# Side-chain replacements in a minibinder against a putative pterin-4-alpha-carbinolamine dehydratase

The starting design is a 71-residue minibinder that rests its first strand and second helix against a putative bacterial pterin-4-alpha-carbinolamine dehydratase. Nothing here is measured in the laboratory: every structure and every effect is a computational prediction.

Target sequence: MRTNDANKLLANRSCRSCVWGVKLPGEKIGEYKSQISSEWSFESDGGIEKLYRRWKFKNFNEAKAFVDKISELAEAEGHHPDITFSYDYVEIVLYTHKAGGLAEEDFILAAKIDKIL

Starting binder sequence: DKNKGYKYILKRTPDKLIFKVVDRDGKEAMVLFNPDMTKEEFKELAKKKGIENVDYDFLYEIALSLLKKRQ

In silico complex, binder last:
């Protein structure tokens, strides 16, 4: 049985177990970035490095349904993204304010978001 | 469509939700949402802040969902 390999996947971890707000070093950021969708990109805003991703939808109802799923996940994990949505798209920004940048919980949530659709 | 061209931005603080709307011209309006706010209080405040032509019921429910604290 290979339970240890499954437990190392970001999507199988809990943001609640990582409530440290610890800024990741660059090598860990690169390692974790390789474990989430290539659709996530890095963005810098006010000197703070963040994860960014945009999804397109047919209409507002589909965008809304996705926002609902994100909200449920964020509440379950205790970590909340910045959400921008409009008629036919949703944008998610992830970072940890206490860390002043990217922390483990940001990549864990990104990996879980990858599984929603 | 009343939502076309509008952006809805939701950012959470420890005890409030920052709800911002950007209209088609890029003008911004902002409401600080809290867990004690009723749907009608939200609608009234949003209108006073210039947030118009939106699905207030949907936005209230999303804002409430995002503000709930972990038990």
């Amino acid at each position: 049985m290979r339970t240890n390999d499954a437990n190392k996947l970001l999507a199988n971890r809990s943001c609640r177990s990582c409530v440290w707000g610890v800024k990741l070093p660059g090598e860990k950021i690169g390692e974790y970035k390789s474990q989430i969708s290539s659709e996530w990109s890095f963005e810098s805003d006010g000197g703070i490095e963040k994860l960014y991703r945009r999804w397109k939808f047919k209409n507002f109802n589909e965008a809304k349904a996705f926002v609902d799923k994100i909200s449920e996940l964020a509440e379950a994990e205790g970590h909340h993204p910045d959400i921008t949505f409009s008629y036919d798209y949703v944008e998610i920004v992830l970072y940890t304010h206490k860390a002043g940048g990217l922390a483990e919980e940001d990549f864990i949530l990104a990996a879980k978001i990858d599984k929603i659709l | 469509d009343k939502n076309k061209g509008y952006k809805y931005i939701l950012k959470r603080t420890p005890d409030k939700l920052i709800f911002k709307v950007v209209d088609r011209d890029g003008k911004e309006a902002m409401v600080l949402f809290n867990p004690d706010m009723t749907k009608e209080e939200f609608k009234e405040l949003a209108k006073k802040k210039g947030i118009e032509n939106v699905d207030y019921d949907f936005l209230y429910e999303i804002a409430l969902s995002l503000l709930k604290k972990r038990q």

The binder's strand pairs with a target strand, its Tyr8 and Leu10 forming backbone hydrogen bonds with target Phe85 and Ile83, respectively. Alongside, the binder's helix lays Phe58, Ile62 and Leu66 across a largely hydrophobic surface that includes target Phe60, Val67, Ile83 and Phe85. This design is the initial baseline, the best design so far, against which each trial is judged.

## Leucine 10 to glutamate

The first trial puts glutamate in place of binder Leu10, which packs against target Ile83 and Phe85. Should this replacement be adopted, the target is expected to be held far more weakly. No reliable binding arrangement emerges, probably because burying a charge between hydrophobic side chains is costly.

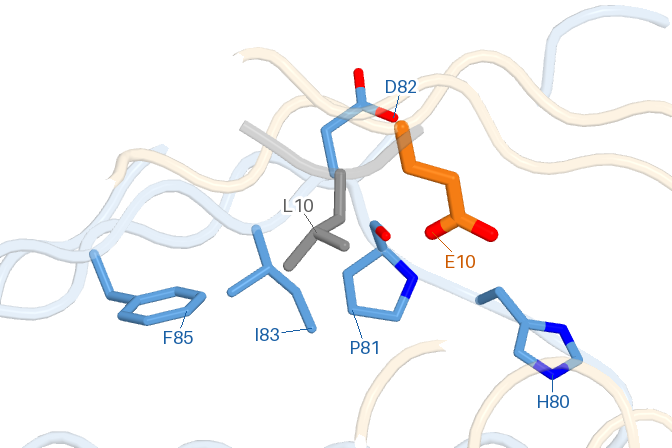
Leucine 10 to glutamate is overlaid on the earlier pose, with the old side chain gray, the new one orange, and target His80, Pro81, Asp82, Ile83 and Phe85 blue. These views use one predicted model apiece and draw its polar contacts as dashes; a bond that most other predictions lack is treated as absent in the text.

## Tyrosine 8 to methionine and isoleucine 62 to valine

Binder Tyr8, lying against target Phe60 and Phe85, becomes methionine, while Ile62, against target Val67 and Asp68, becomes valine. Carrying both, the design is predicted to bind far more weakly than the baseline. Its placement becomes uncertain. Losing an aromatic ring and shortening a helix side chain may each loosen the packing, but their effects cannot be separated.

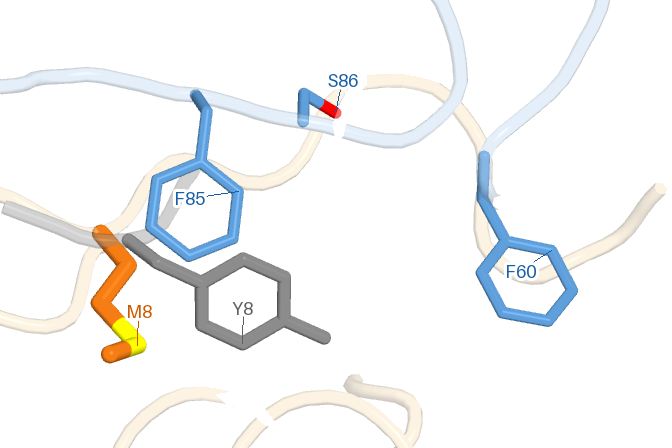
Tyrosine 8 to methionine is shown with target Phe60, Phe85 and Ser86.

## Glycine 5 to asparagine

Binder Gly5, a loop residue that only grazes target Ser86, becomes asparagine. This replacement strengthens predicted binding to the target, and the variant becomes the baseline. Asn5 has no consistent target partner; elsewhere, binder Lys7 gains contact with target Thr84, and binder Leu10 loses its packing against target Ile83. The contacts do not clearly explain the gain, although replacing a flexible glycine may steady the loop.

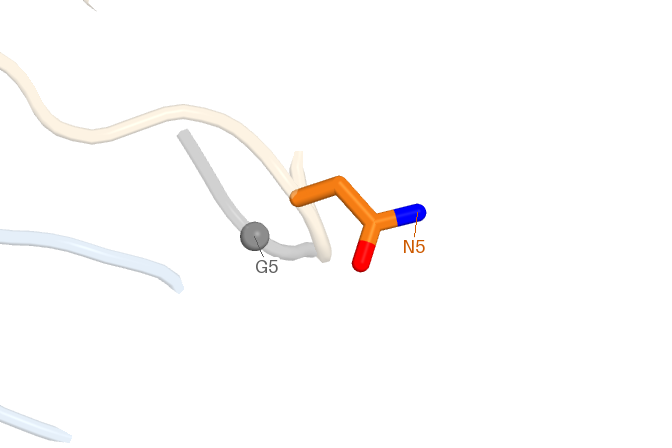
Glycine 5 to asparagine is shown, with no target residue near enough to draw.

## Tyrosine 8 to tryptophan and lysine 68 to leucine

Tryptophan replaces binder Tyr8 beside target Phe60 and Phe85, and leucine replaces binder Lys68, which forms a salt bridge with target Glu75. Against the target, the pair makes for a far worse predicted binder, with no dependable pose. The larger ring may not fit, and leucine cannot keep the salt bridge; either could be responsible.

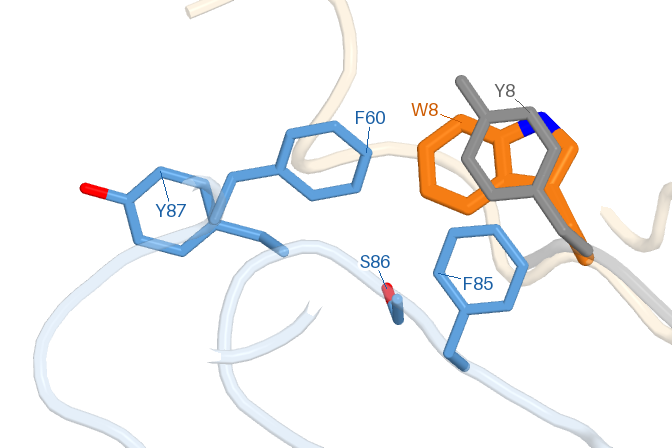
Tyrosine 8 to tryptophan is shown with target Phe60, Phe85, Ser86 and Tyr87.

## Lysine 11 to arginine

Binder Lys11, which rests against target Asp82, becomes arginine. With this replacement, modelled binding weakens. Arg11 forms a salt bridge with Asp82, but the binder shifts: its Arg12 loses a hydrogen bond to target His80, its Asp55 a salt bridge to target Lys64, and its Phe58 contact with target Phe85. These losses seem to outweigh the new bridge and some fresh helix packing.

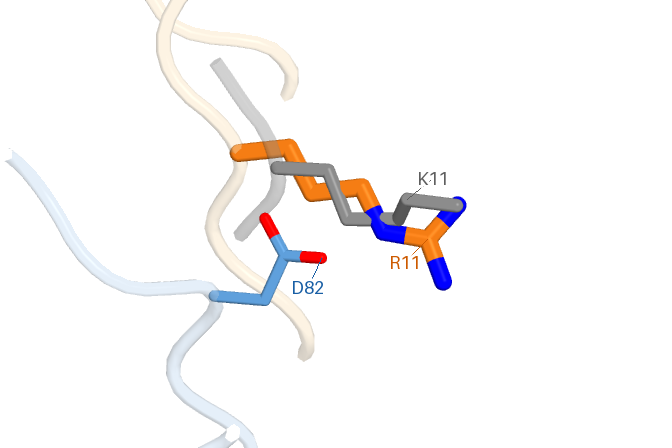
Lysine 11 to arginine is shown with target Asp82.

## Leucine 10 to alanine and lysine 11 to threonine

Binder Leu10, touching target Phe85, becomes alanine, and Lys11, touching target Asp82, becomes threonine. In the prediction, this variant behaves as a severely compromised binder. Ala10 keeps the backbone bond to target Ile83 but no longer reaches Phe85, Thr11 scarcely meets Asp82, and the pose moves. Strand pairing apparently needs side-chain support, though neither replacement is isolated here.

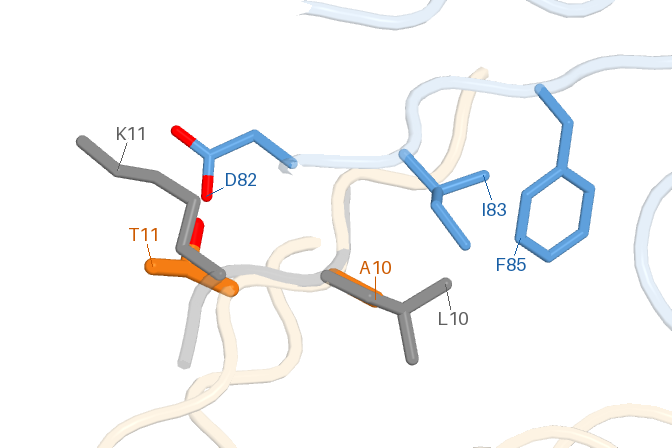
Leucine 10 to alanine and lysine 11 to threonine are shown with target Asp82, Ile83 and Phe85.

## Isoleucine 62 to tyrosine

Binder Ile62, seated on target Val67 and Asp68, becomes tyrosine. Should tyrosine be adopted, the target is expected to be held more weakly. Tyr62 keeps both contacts, reaches target Phe85 and hydrogen-bonds to Asp68. However, the salt bridges to target Lys64 and Glu75 disappear, as does the contact of binder Leu66 with target Ile83, suggesting that the bulky ring unsettles the rest of the helix.

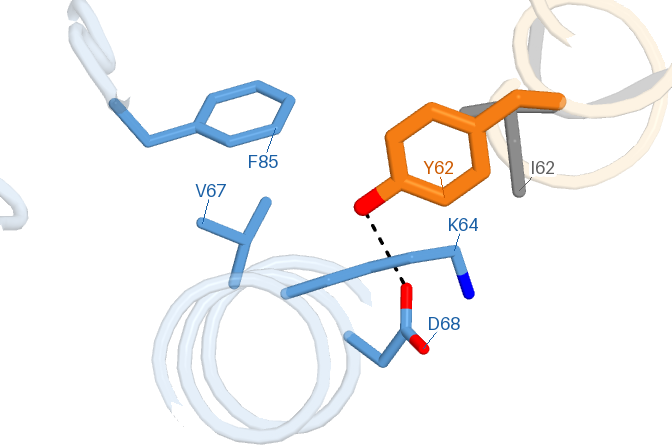
Isoleucine 62 to tyrosine is shown with target Lys64, Val67, Asp68 and Phe85, the old binder overlaid on the new pose.

## Lysine 4 to serine and arginine 70 to histidine

Binder Lys4, against target Tyr87, becomes serine, and Arg70, against the like-charged target Arg16, becomes histidine. Carrying these, the design is predicted to be a weaker binder than the baseline. Ser4 still meets Tyr87, His70 only brushes target Glu75, and binder Lys68 loses its salt bridge to that glutamate. Any relief of charge repulsion seems too small to compensate.

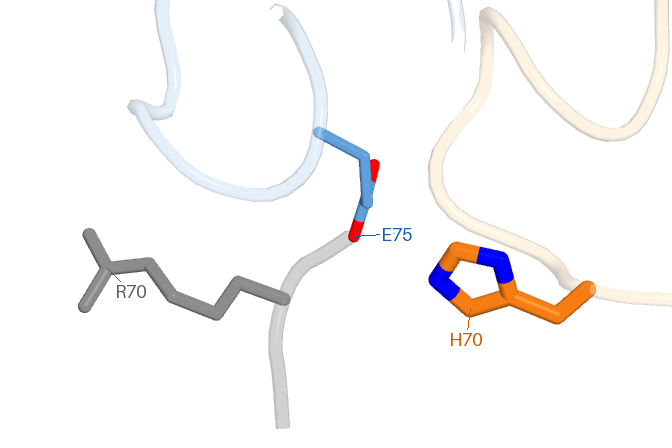
Arginine 70 to histidine is shown with target Glu75, the old binder overlaid on the new pose.

## Lysine 11 to histidine

Histidine replaces binder Lys11 next to target Asp82. This change in the binder's strand weakens computed binding. His11 hydrogen-bonds to Asp82, yet the pose shifts, and despite some new contacts the binder loses its salt bridge to target Lys64 and helix packing against target Val67 and Phe85. As with arginine, a local polar gain appears to cost a better overall fit.

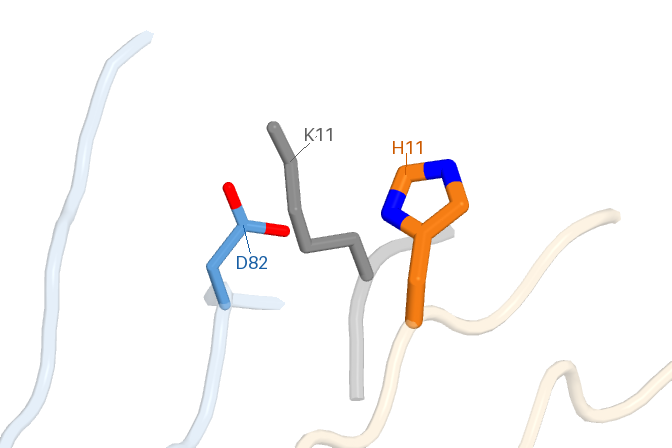
Lysine 11 to histidine is shown with target Asp82.

## Serine 65 to threonine and lysine 68 to arginine

Binder Ser65, in faint contact with target Ser71, Glu72 and Glu75, becomes threonine, while Lys68, salt-bridged to Glu75, becomes arginine. Against the target, these make for a better predicted binder, and both enter the baseline. Thr65 packs against Ser71 and gains a backbone hydrogen bond with target His80, while Arg68 preserves the bridge. Binder Pro14 now meets target His97, although binder Arg12 loses its hydrogen bond to His80. Threonine's extra methyl group may fill spare room, but arginine could also contribute.

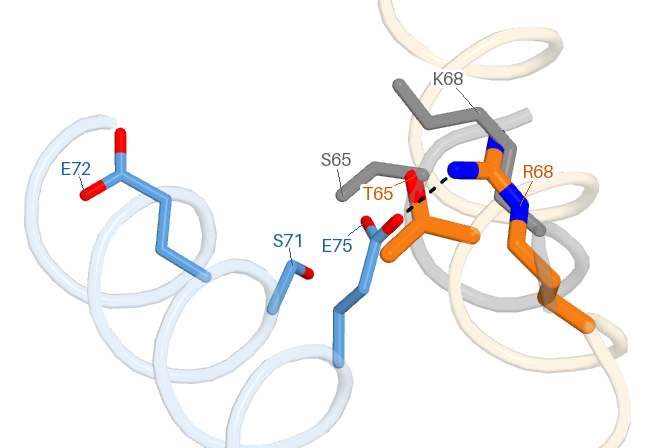
Serine 65 to threonine and lysine 68 to arginine are shown with target Ser71, Glu72 and Glu75.

## Lysine 7 to proline

Binder Lys7, a strand residue touching target Thr84, becomes proline. With this replacement, predicted binding weakens sharply, and the binder cannot be placed reliably. Proline lacks an amide hydrogen and restricts the backbone, so it probably distorts the strand just where pairing begins.

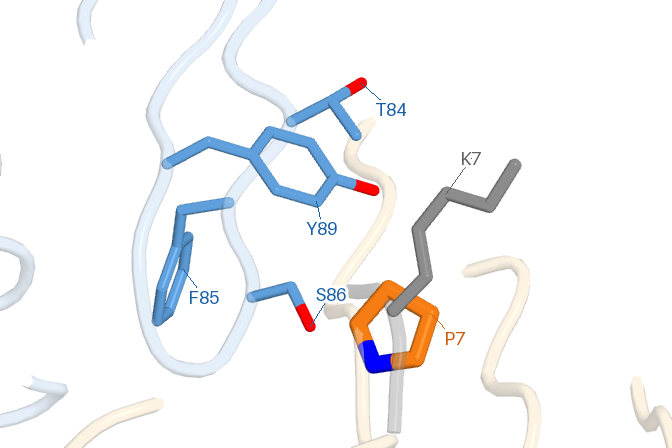
Lysine 7 to proline is shown with target Thr84, Phe85, Ser86 and Tyr89.

## Isoleucine 9 to serine

Binder Ile9, which also lies against target Thr84, becomes serine. The modelled variant behaves as a much poorer binder and has no trustworthy pose. Isoleucine favors strands and offers a nonpolar surface, so small, polar serine may undermine both the strand and its packing.

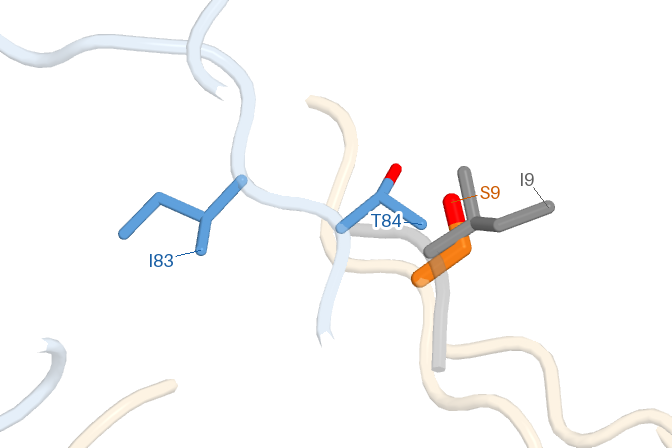
Isoleucine 9 to serine is shown with target Ile83 and Thr84.

## Lysine 11 to tyrosine and leucine 66 to tyrosine

Tyrosines replace binder Lys11, beside target Asp82, and binder Leu66, against target His80 and Ile83. Should both be adopted, the target is expected to be held far more weakly. The rings keep those contacts, and Tyr66 hydrogen-bonds to the backbone of target Pro81. The binder nevertheless shifts, losing a backbone hydrogen bond with Asp82, contact with target His97 and the salt bridge to target Lys64. Excess bulk at either site is a plausible cause.

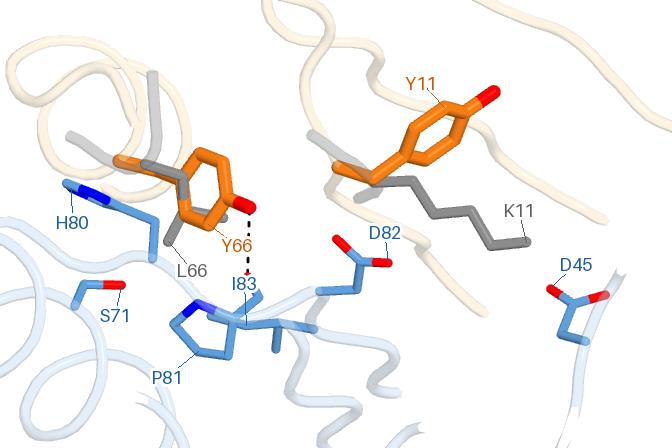
Leucine 66 to tyrosine and lysine 11 to tyrosine are shown with target Asp45, Ser71, His80, Pro81, Asp82 and Ile83.

## Isoleucine 9 to leucine and phenylalanine 58 to aspartate

Binder Ile9, on target Thr84, becomes leucine, and Phe58, covering target Lys64, Val67 and Phe85, becomes aspartate. Carrying both, the design is predicted to bind far more weakly than the baseline. No convincing complex emerges. Exchanging a packed ring for a carboxylate looks the more disruptive change, although leucine is not tested alone.

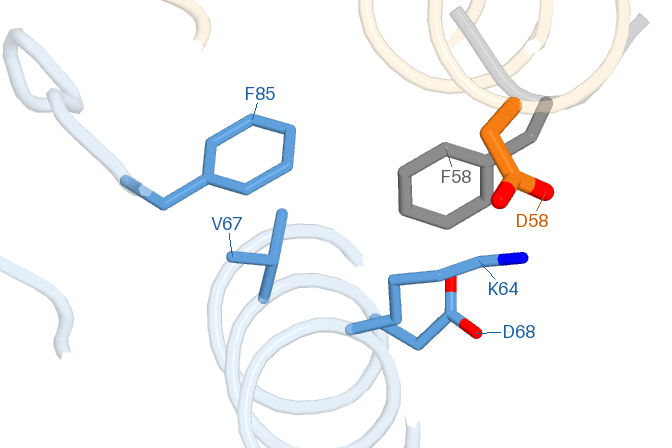
Phenylalanine 58 to aspartate is overlaid on the earlier pose, with target Lys64, Val67, Asp68 and Phe85.

## Arginine 12 to proline and lysine 69 to alanine

Binder Arg12, which touches target His80 and has a backbone hydrogen bond with target Asp82, becomes proline. Binder Lys69, without a regular target partner, becomes alanine. Together these replacements strengthen predicted binding, and both join the baseline.

Pro12 nestles against target His80 and Pro81, and its backbone hydrogen-bonds to target His97. Ala69 meets target Ala74 and His80 and forms a backbone hydrogen bond with target His79. Binder Ile62 and Leu66 gain contact with target Ser71, while binder Thr65 loses its bond to His80 and binder Arg70 leaves target Arg16. The compact, uncharged side chains may jointly allow a closer approach to this target loop.

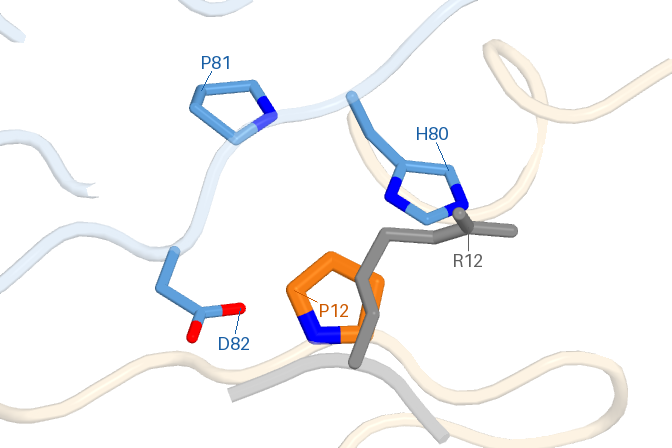
Arginine 12 to proline is shown with target His80, Pro81 and Asp82.

## Lysine 11 to asparagine and proline 12 to glutamate

Binder Lys11, against target Asp82, becomes asparagine, and Pro12, engaging target His80, Pro81 and His97, becomes glutamate. Against the target, this makes for a far worse predicted binder. Asn11 still touches Asp82, and Glu12 contacts and hydrogen-bonds to His80, but no longer engages Pro81 or His97. Binder Arg68 also loses its salt bridge to target Glu75. The loss of proline's fit, of lysine's charge, or of both may be responsible.

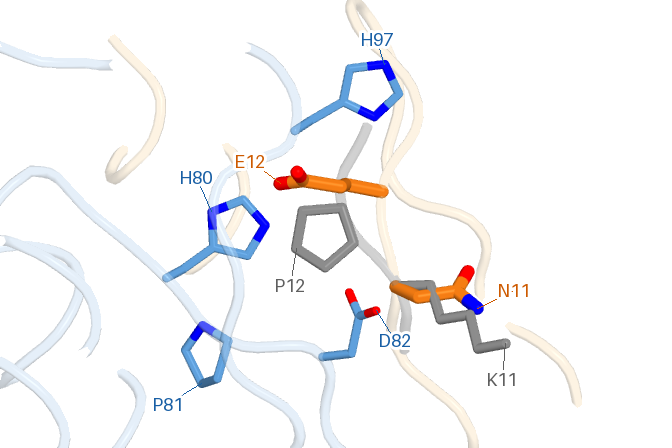
Proline 12 to glutamate and lysine 11 to asparagine are shown with target His80, Pro81, Asp82 and His97.

## The resulting design and the target's preferences

The best design combines glycine 5 to asparagine, arginine 12 to proline, serine 65 to threonine, lysine 68 to arginine and lysine 69 to alanine. It is predicted to bind far better than the starting design, and its interface is modelled with confidence.

Final binder sequence: DKNKNYKYILKPTPDKLIFKVVDRDGKEAMVLFNPDMTKEEFKELAKKKGIENVDYDFLYEIALTLLRARQ

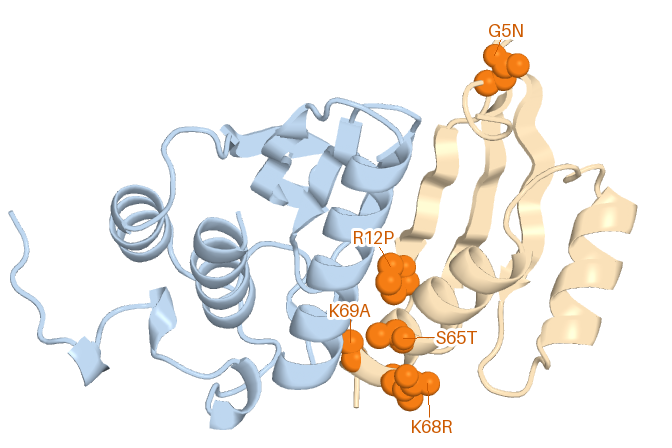
The final complex is shown with the target pale blue, the binder pale orange, and side chains that differ from the start as orange spheres.

The predictions favor a binder strand paired with target Ile83 and Phe85 and supported by aromatic Tyr8 and aliphatic Ile9 and Leu10. Lysine is preferred at binder position 11, opposite target Asp82, even over residues that bond to it directly. On the binder's helix, they favor aromatic Phe58 and moderately sized hydrophobic residues at positions 62 and 66, flanked by salt bridges from binder Asp55 to target Lys64 and from binder Arg68 to target Glu75. Asparagine is preferred to glycine at binder position 5. Compact Pro12, Thr65 and Ala69 appear to suit the region around target Ser71 and His80, although each enters as part of a pair.

The predictions disfavor charge on the hydrophobic patch, small side chains at binder positions 9 and 10, and added bulk in the helix face. Proline depends on its place: it is accommodated at binder position 12 but should be avoided at position 7. A new hydrogen bond or salt bridge is not enough to improve predicted binding when it costs the wider fit of strand and helix.